Edits to a minibinder against nucleoside 2-deoxyribosyltransferase

The starting design is a 94-residue minibinder that lays a beta sheet against its target, nucleoside 2-deoxyribosyltransferase.

Target: MNKIVKINPIFKGRDFLRNDNLYFVLSPFKNPYNIIFSDHIKPTIEQIPNAICLRADNIYGNKPIIEDIWKSINEASIIIAELTERNPNVFYEVGMAHTIGKEVILITQSMDDVPFDLKHLRCIVYEYTPRGSKLLEQNLMNTIQQIK

Starting binder: GRRLKLYVYVFQFDDDEGNIRYLVYVFDVVDDGERLYTVDILSLDMDDPDDRVLGMRLVPVVVDDDGDDFSFDLDDPRLAEIIREVIADVLASQ

The predicted pose of the binder on its target:
Amino acid sequence: MNKIVKINPIFKGRDFLRNDNLYFVLSPFKNPYNIIFSDHIKPTIEQIPNAICLRADNIYGNKPIIEDIWKSINEASIIIAELTERNPNVFYEVGMAHTIGKEVILITQSMDDVPFDLKHLRCIVYEYTPRGSKLLEQNLMNTIQQIK
Amino acid sequence: GRRLKLYVYVFQFDDDEGNIRYLVYVFDVVDDGERLYTVDILSLDMDDPDDRVLGMRLVPVVVDDDGDDFSFDLDDPRLAEIIREVIADVLASQ
């Protein structure tokens, strides 16, 4: 049984200015990813002078969340994407970032969660343990320095 | 600048390969006069309570200057047919 449902939300183009200090994080809005963001990703990145590290839940307004994601992806200098557990919203957002040639760093607790078409991107494999979280922080900073 | 038109399609197949839903995103991007179509197809197992992605394909599509014909490179017959249908629909809507 094949079922086709068409949803055609169209929005027109928008002009955005890149912010070289903006790092945007795509991750599920649940634990442990909330704590990984607040305790390890954001503080590490914000050690860089002038760096601002945001996730979509730091953004408020009455516009659709897709438009907020699109704006942030365009404005960011670097995207960090959490692929653990293969959240479809994160995968969709990575596809959007990839389409416009945005620099994307993948992080994951398992390489099994990295799709074939994304295996060419920079990928940090980590464990959510005290040691693994410190290695994530170190590898994230090193990877950003290689890009910059 | 950069401009995006986003189109979203949902396909679902319930057959001997499983009960699979495809979330299909067509990104129509203009960047400094250069136009690019990319199709992002996420497959989901409808029996998975966590809605985790089974697979992802990100496929560039070349559209002729007239906007009547298109081509892409994908070695998956089901996904290729999905792309043909969504791109044809997008081009007809313009």
């Amino acid at each position: 049984m094949n079922k086709i449902v068409k949803i055609n939300p169209i929005f027109k183009g928008r002009d955005f200015l890149r912010n070289d200090n903006l790092y945007f994080v795509l991750s599920p809005f649940k634990n442990p990813y909330n704590i990984i963001f607040s305790d390890h990703i954001k503080p590490t990145i914000e050690q860089i002078p002038n760096a601002i590290c945001l996730r979509a839940d730091n953004i408020y307004g009455n516009k659709p969340i897709i438009e907020d994601i699109w704006k942030s992806i365009n404005e960011a200098s670097i995207i960090i994407a959490e692929l653990t557990e293969r959240n479809p919203n994160v995968f969709y957002e990575v596809g959007m970032a990839h389409t416009i040639g945005k620099e994307v760093i993948l992080i994951t607790q398992s390489m099994d969660d990295v799709p074939f078409d994304l295996k060419h991107l920079r990928c940090i494999v980590y464990e959510y343990t005290p040691r693994g979280s410190k290695l994530l922080e170190q590898n994230l900073m090193n990877t950003i320095q290689q890009i910059k | 600048g950069r401009r995006l038109k986003l189109y979203v399609y949902v396909f679902q197949f319930d057959d001997d390969e499983g009960n699979i839903r495809y979330l299909v995103y067509v990104f129509d991007v203009v960047d400094d006069g250069e136009r690019l179509y990319t199709v992002d197809i996420l497959s989901l197992d409808m029996d998975d309570p966590d809605d985790r992605v089974l697979g992802m394909r990100l496929v560039p599509v070349v559209v002729d200057d007239d906007g009547d014909d298109f081509s892409f490179d994908l070695d998956d017959p089901r996904l290729a047919e999905i792309i043909r249908e969504v791109i044809a629909d997008v081009l007809a809507s313009q």

The binder's first strand pairs with the target's N-terminal strand through backbone hydrogen bonds. Binder Y25, F27, T38 and L42 cover the helical surface around target F91, Y92 and T99, while binder R2 and L4 meet target W70. Salt bridges join binder R57 to target D117 and binder D89 to target K6.

All structures and binding effects here are computed by a model, not measured. Each mutant is compared with the parent, meaning the best design so far, and edits always refer to the binder.

The first mutant is V8Q, and predicted binding is stronger. The valine, in the first strand, makes a backbone hydrogen bond with target I7. Glutamine pairs with target K6 instead, and also touches and hydrogen-bonds to target N8. A longer, polar side chain plausibly suits this spot where the target's strand runs into a loop. V8Q becomes the parent.

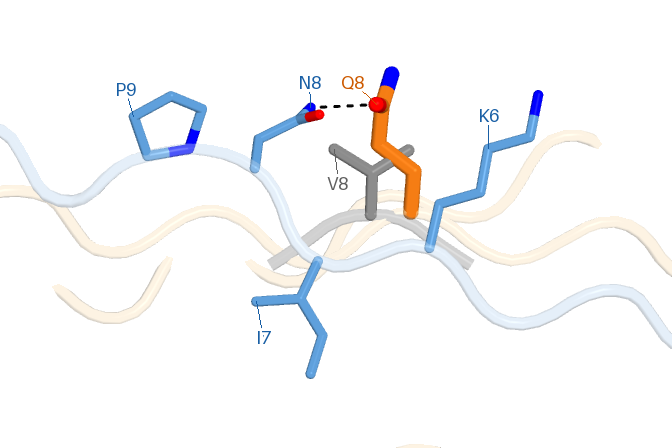
V8Q near target K6, I7, N8 and P9, with the old side chain gray, the new one orange and target residues blue. Here and below, any dashes link polar atoms that lie close in one sampled model; the text goes by what most predictions agree on, which may be fewer bonds.

K5T/L6T/L44V is predicted to be beneficial. In the first strand, the threonines give up contacts with target I10 and I66 and only graze the loop around target F11. Position 44, in the third strand, loses its faint touch on target P88. Elsewhere, binder L36 and T38 gain contacts with target T99, while binder Q8 lets go of target N8. Smaller side chains may let the sheet settle differently, but no single edit can be credited. All three are carried forward.

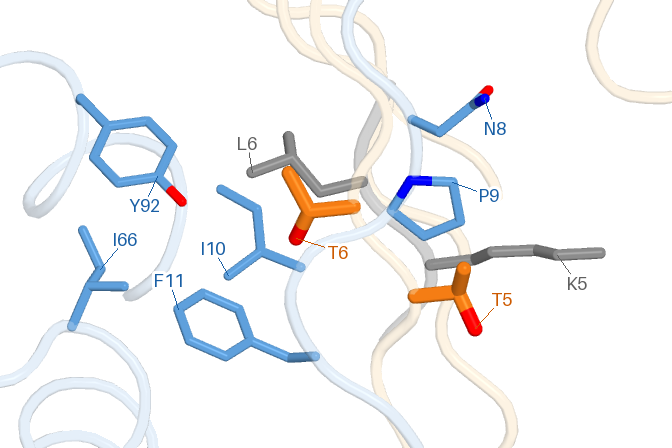
L6T and K5T beside target N8, P9, I10, F11, I66 and Y92.

With L4I/T5D/D40L, predicted binding is essentially unchanged. Isoleucine 4 keeps target W70, loses M96 and adds a backbone hydrogen bond with G13. Aspartate 5 is as peripheral as the threonine. Leucine 40, in the third strand, rests against target Y92 and G95, which the aspartate hardly reached. Gains and losses may cancel, and the parent stays.

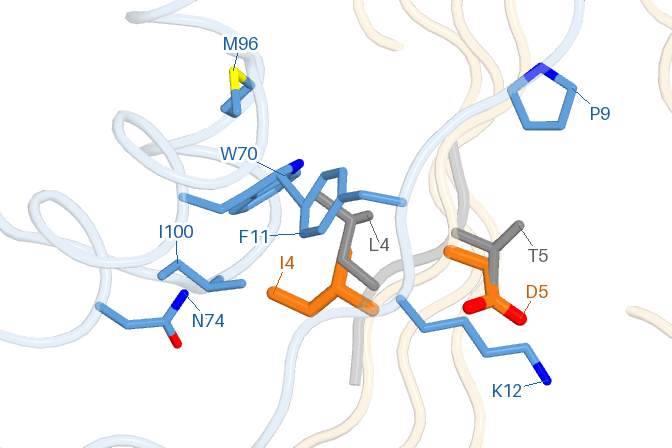
L4I and T5D among target P9, F11, K12, W70, N74, M96 and I100.

Q12E/D40L improves predicted binding. Position 12 shifts its backbone pairing from target N2 to K3, a lysine whose charge could suit glutamate, though no salt bridge appears. Leucine 40 again lies against target Y92 and G95, replacing a charge with a hydrocarbon beside a largely nonpolar surface. That is appealing chemistry, but D40L also featured in the neutral mutant, so the credit belongs to the pair. This is the new parent.

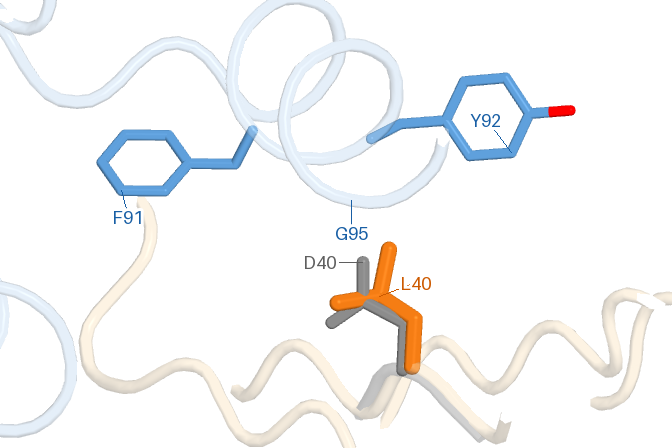
D40L facing target F91, Y92 and G95.

Predicted binding is weaker for T6V/Q8V. Both valines keep the parent's contacts, position 6 with target F11 and position 8 with target I7. However, the binder's first residues lose their hold on target G13, R14 and D15. The local contacts don't explain the drop, although undoing V8Q fits that edit's earlier benefit.

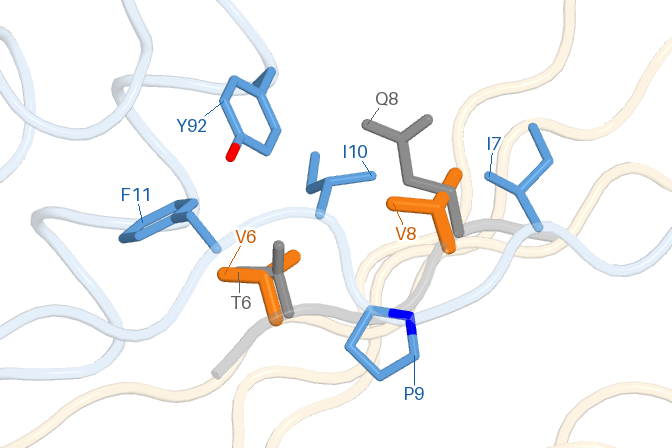
T6V and Q8V next to target I7, P9, I10, F11 and Y92.

L4P/Y9F/V53S is predicted to be strongly deleterious. The model cannot place this binder reliably, so there are no new contacts to read. In the parent, L4 touches target F11 and W70, Y9 touches target K6, and the loop residue V53 sits against target P88 and F91. Proline lacks a backbone NH and fits strands poorly, while serine gives up nonpolar bulk. Either could be responsible, and Y9F cannot be cleared.

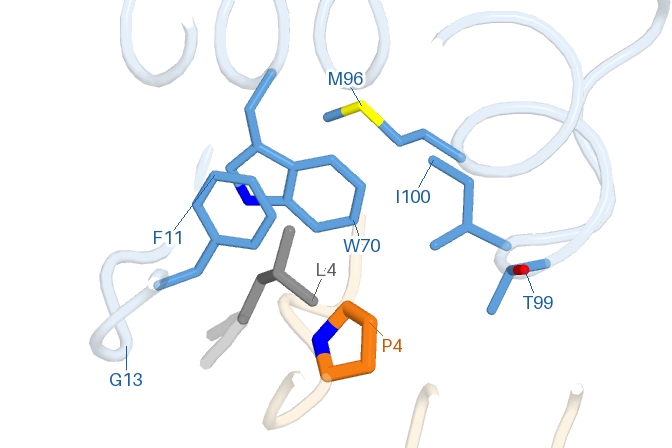
L4P amid target F11, G13, W70, M96, T99 and I100.

For Y9W/T38I/R52K, predicted binding is reduced. Tryptophan leans on target K6 as the tyrosine did, and the lysine, in a loop, stays by target R86 while adding contact with E85. Isoleucine 38 still touches target T99 but has no hydroxyl to hydrogen-bond with it. That lost bond is one possible cause, though the edits are not separated here.

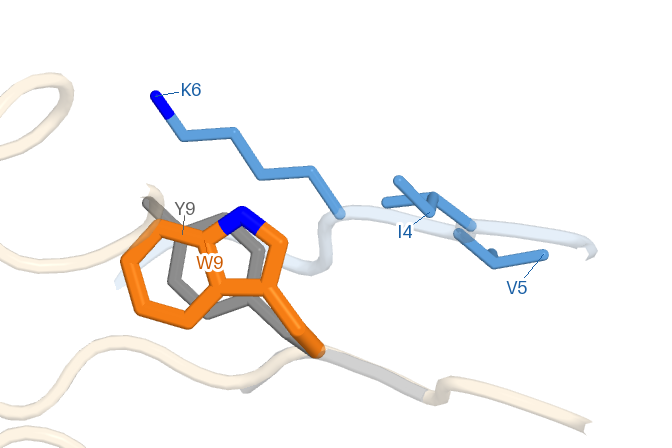
Y9W alongside target I4, V5 and K6.

E12L/D50E also gives weaker predicted binding. Leucine 12 touches target K3, but the backbone pairing with it is gone. Position 50, in a loop, is marginal to the interface with either acid. Fraying at the end of the paired strands seems the likelier explanation.

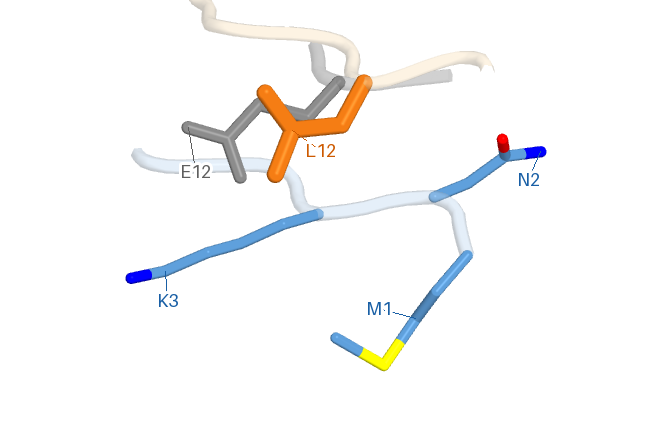
E12L by target M1, N2 and K3.

R52K alone is predicted to be neutral. Lysine, like arginine, lies against target R86 and keeps a positive charge close to it. The parent is retained, and the result suggests that Y9W, T38I or both drove the earlier triple mutant's decline.

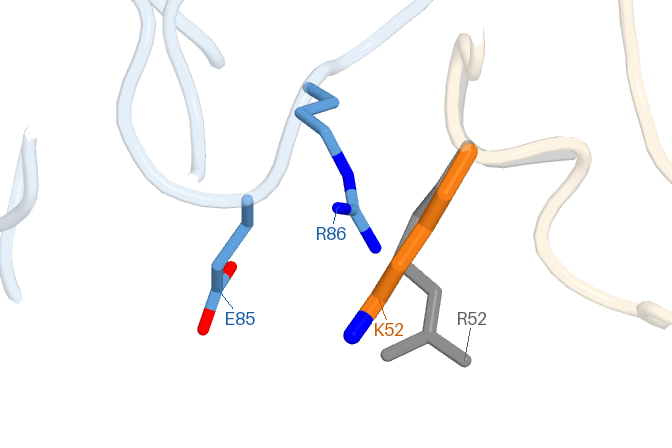
R52K with target E85 and R86.

With L42K, predicted binding is much weaker. The leucine, in the third strand, sits against the ring of target F91, whereas lysine loses that contact and only brushes P88. Neighboring binder L40 also loses target G95. This single edit makes a good case that the patch needs a nonpolar side chain, probably because a charge is costly to shield from water there.

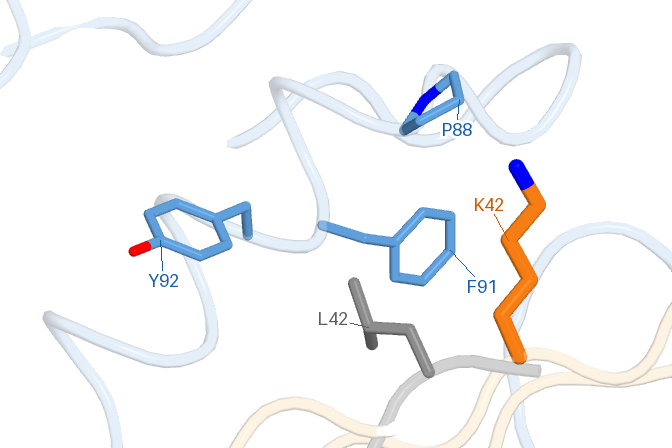
L42K opposite target P88, F91 and Y92.

T5R/V29G sharply reduces predicted binding. Arginine 5 makes fuller contact with target F11, while glycine 29, in the second strand, loses the valine's light touch on target W70, T99 and I100. The hydrogen bonds from binder R2 to target N74 and binder T38 to target T99 both disappear. Glycine tends to destabilize sheets, so the valine may support the interface indirectly, but the arginine could contribute too.

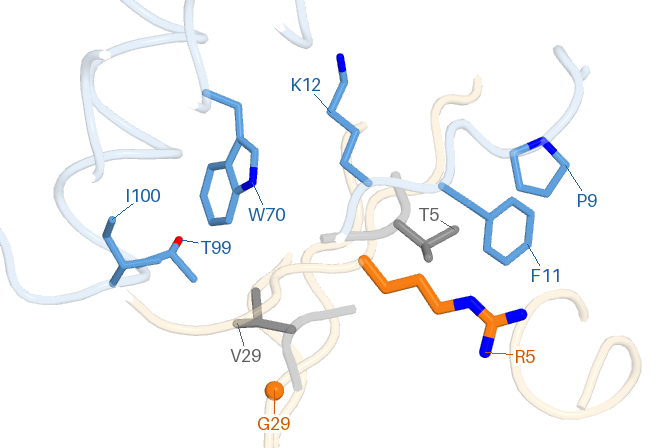
T5R and V29G with target P9, F11, K12, W70, T99 and I100.

Predicted binding falls steeply with T6Y/T38E. Tyrosine 6 leaves target F11 for P9 and I66, and glutamate 38 hydrogen-bonds to target H98 in place of T99. Binder L4 also loses target F11, and binder F27 loses target Y92. Both replacements are larger than threonine and may push the sheet out of its close fit.

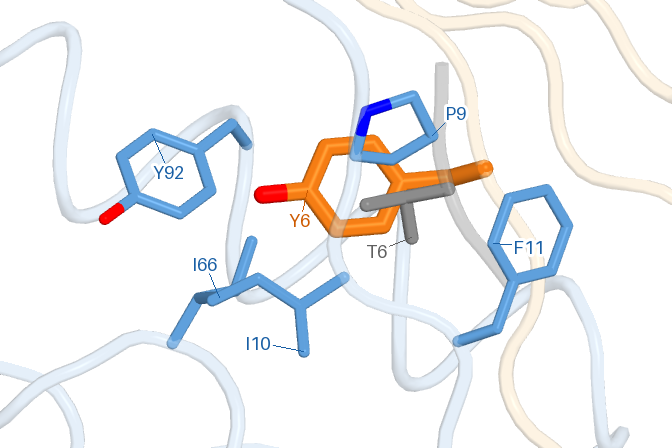
T6Y near target P9, I10, F11, I66 and Y92.

F27Y/R52Q is predicted to be deleterious. Tyrosine 27, in the second strand, keeps the phenylalanine's contacts with target Y92, G95, M96 and T99 and adds a hydrogen bond to the Y92 backbone. Glutamine 52 removes the like-charge pairing and hydrogen-bonds to target E85 and R86. Yet binder T38 loses its bond to target T99, and binder L40 and M56 lose target G95 and F91. The added bonds seem to come at the expense of the surrounding fit.

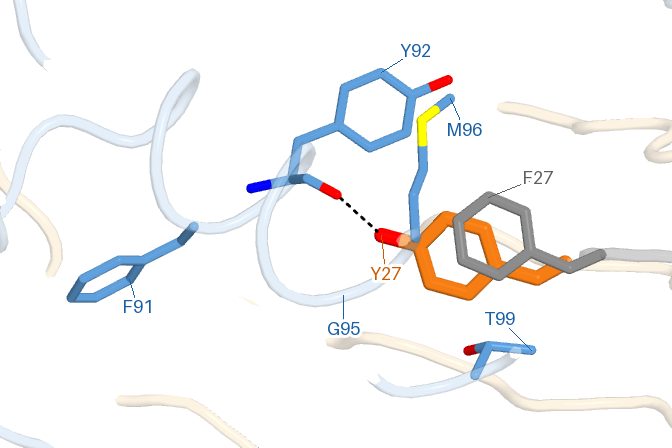
F27Y against target F91, Y92, G95, M96 and T99.

R2S/F11I/D50S lowers predicted binding. Arginine 2 lies along target W70 and I100, hydrogen-bonds to N74 and pairs with the R14 backbone, and serine keeps only glancing contacts. Isoleucine 11 trades target I4 for M1 and K3, while serine 50 drifts clear of the target. Losing the arginine's reach is the most visible cost, though it is not tested alone.

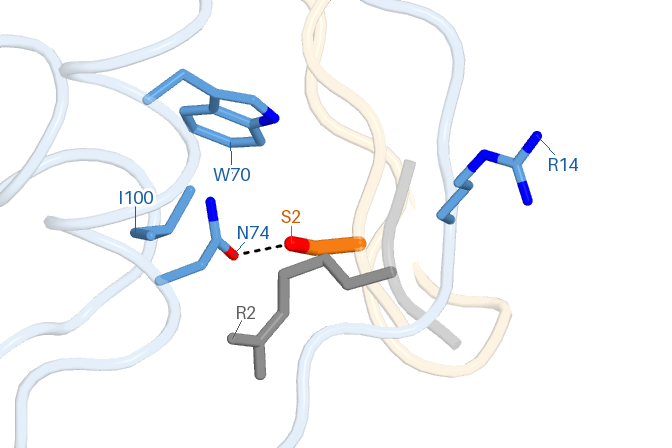
R2S beside target R14, W70, N74 and I100.

Y25M leaves predicted binding far weaker. Methionine, in the second strand, still touches target Y92 as the tyrosine did, but binder L4 loses target F11 and binder L40 loses target G95. The contact at position 25 doesn't explain so large an effect. Perhaps the rigid ring fits Y92 better and braces its neighbors in a way a flexible chain cannot.

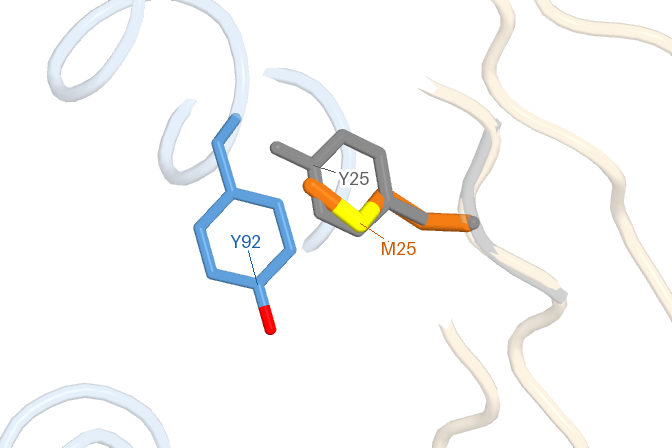
Y25M next to target Y92.

L4F/F27L is predicted to be highly deleterious. Phenylalanine 4 keeps target W70 and reaches G13, N74 and I100 but leaves F11, while binder R2 loses its pairing with target R14. Leucine 27 retains only target T99, uncovering Y92, G95 and M96. Crowding at one position and a gap at the other would both fit.

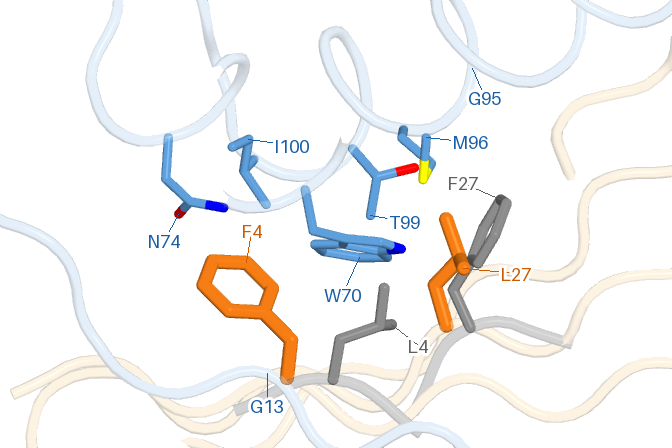
L4F and F27L among target G13, W70, N74, G95, M96, T99 and I100.

The best design overall is K5T/L6T/V8Q/Q12E/D40L/L44V. Its predicted binding is much stronger than that of the start, and its interface is modelled with confidence.

Final binder: GRRLTTYQYVFEFDDDEGNIRYLVYVFDVVDDGERLYTVLILSVDMDDPDDRVLGMRLVPVVVDDDGDDFSFDLDDPRLAEIIREVIADVLASQ

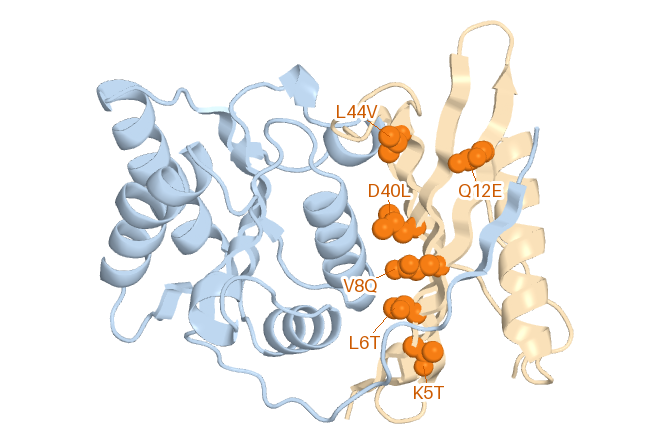
The final complex, with the target pale blue, the binder pale orange and side chains that differ from the start as orange spheres.

For this target, the predictions favor a binder strand that pairs with the backbone at target K3, V5 and I7, with polar residues at binder positions 8 and 12 and small threonines at 5 and 6. At that strand's start, they favor the long R2 and medium-sized L4 against target W70.

Over the helical surface from target F91 to T99, they favor aromatic rings at binder 25 and 27, leucines at 40 and 42, and threonine at 38 to hydrogen-bond with target T99. Binder V53 and M56 complete the cover of target F91, and the salt bridges to target D117 and K6 persist, though neither is tested. Binder 52 takes arginine or lysine equally well.

The clearest things to avoid are lysine at 42 and methionine at 25, each predicted to be very costly alone. Proline or glycine in the strands, and bulky rings at 4 or 6, also look unfavorable, though that evidence comes from combined edits. Throughout, the predictions favor preserving the sheet's close fit over adding hydrogen bonds that disturb it.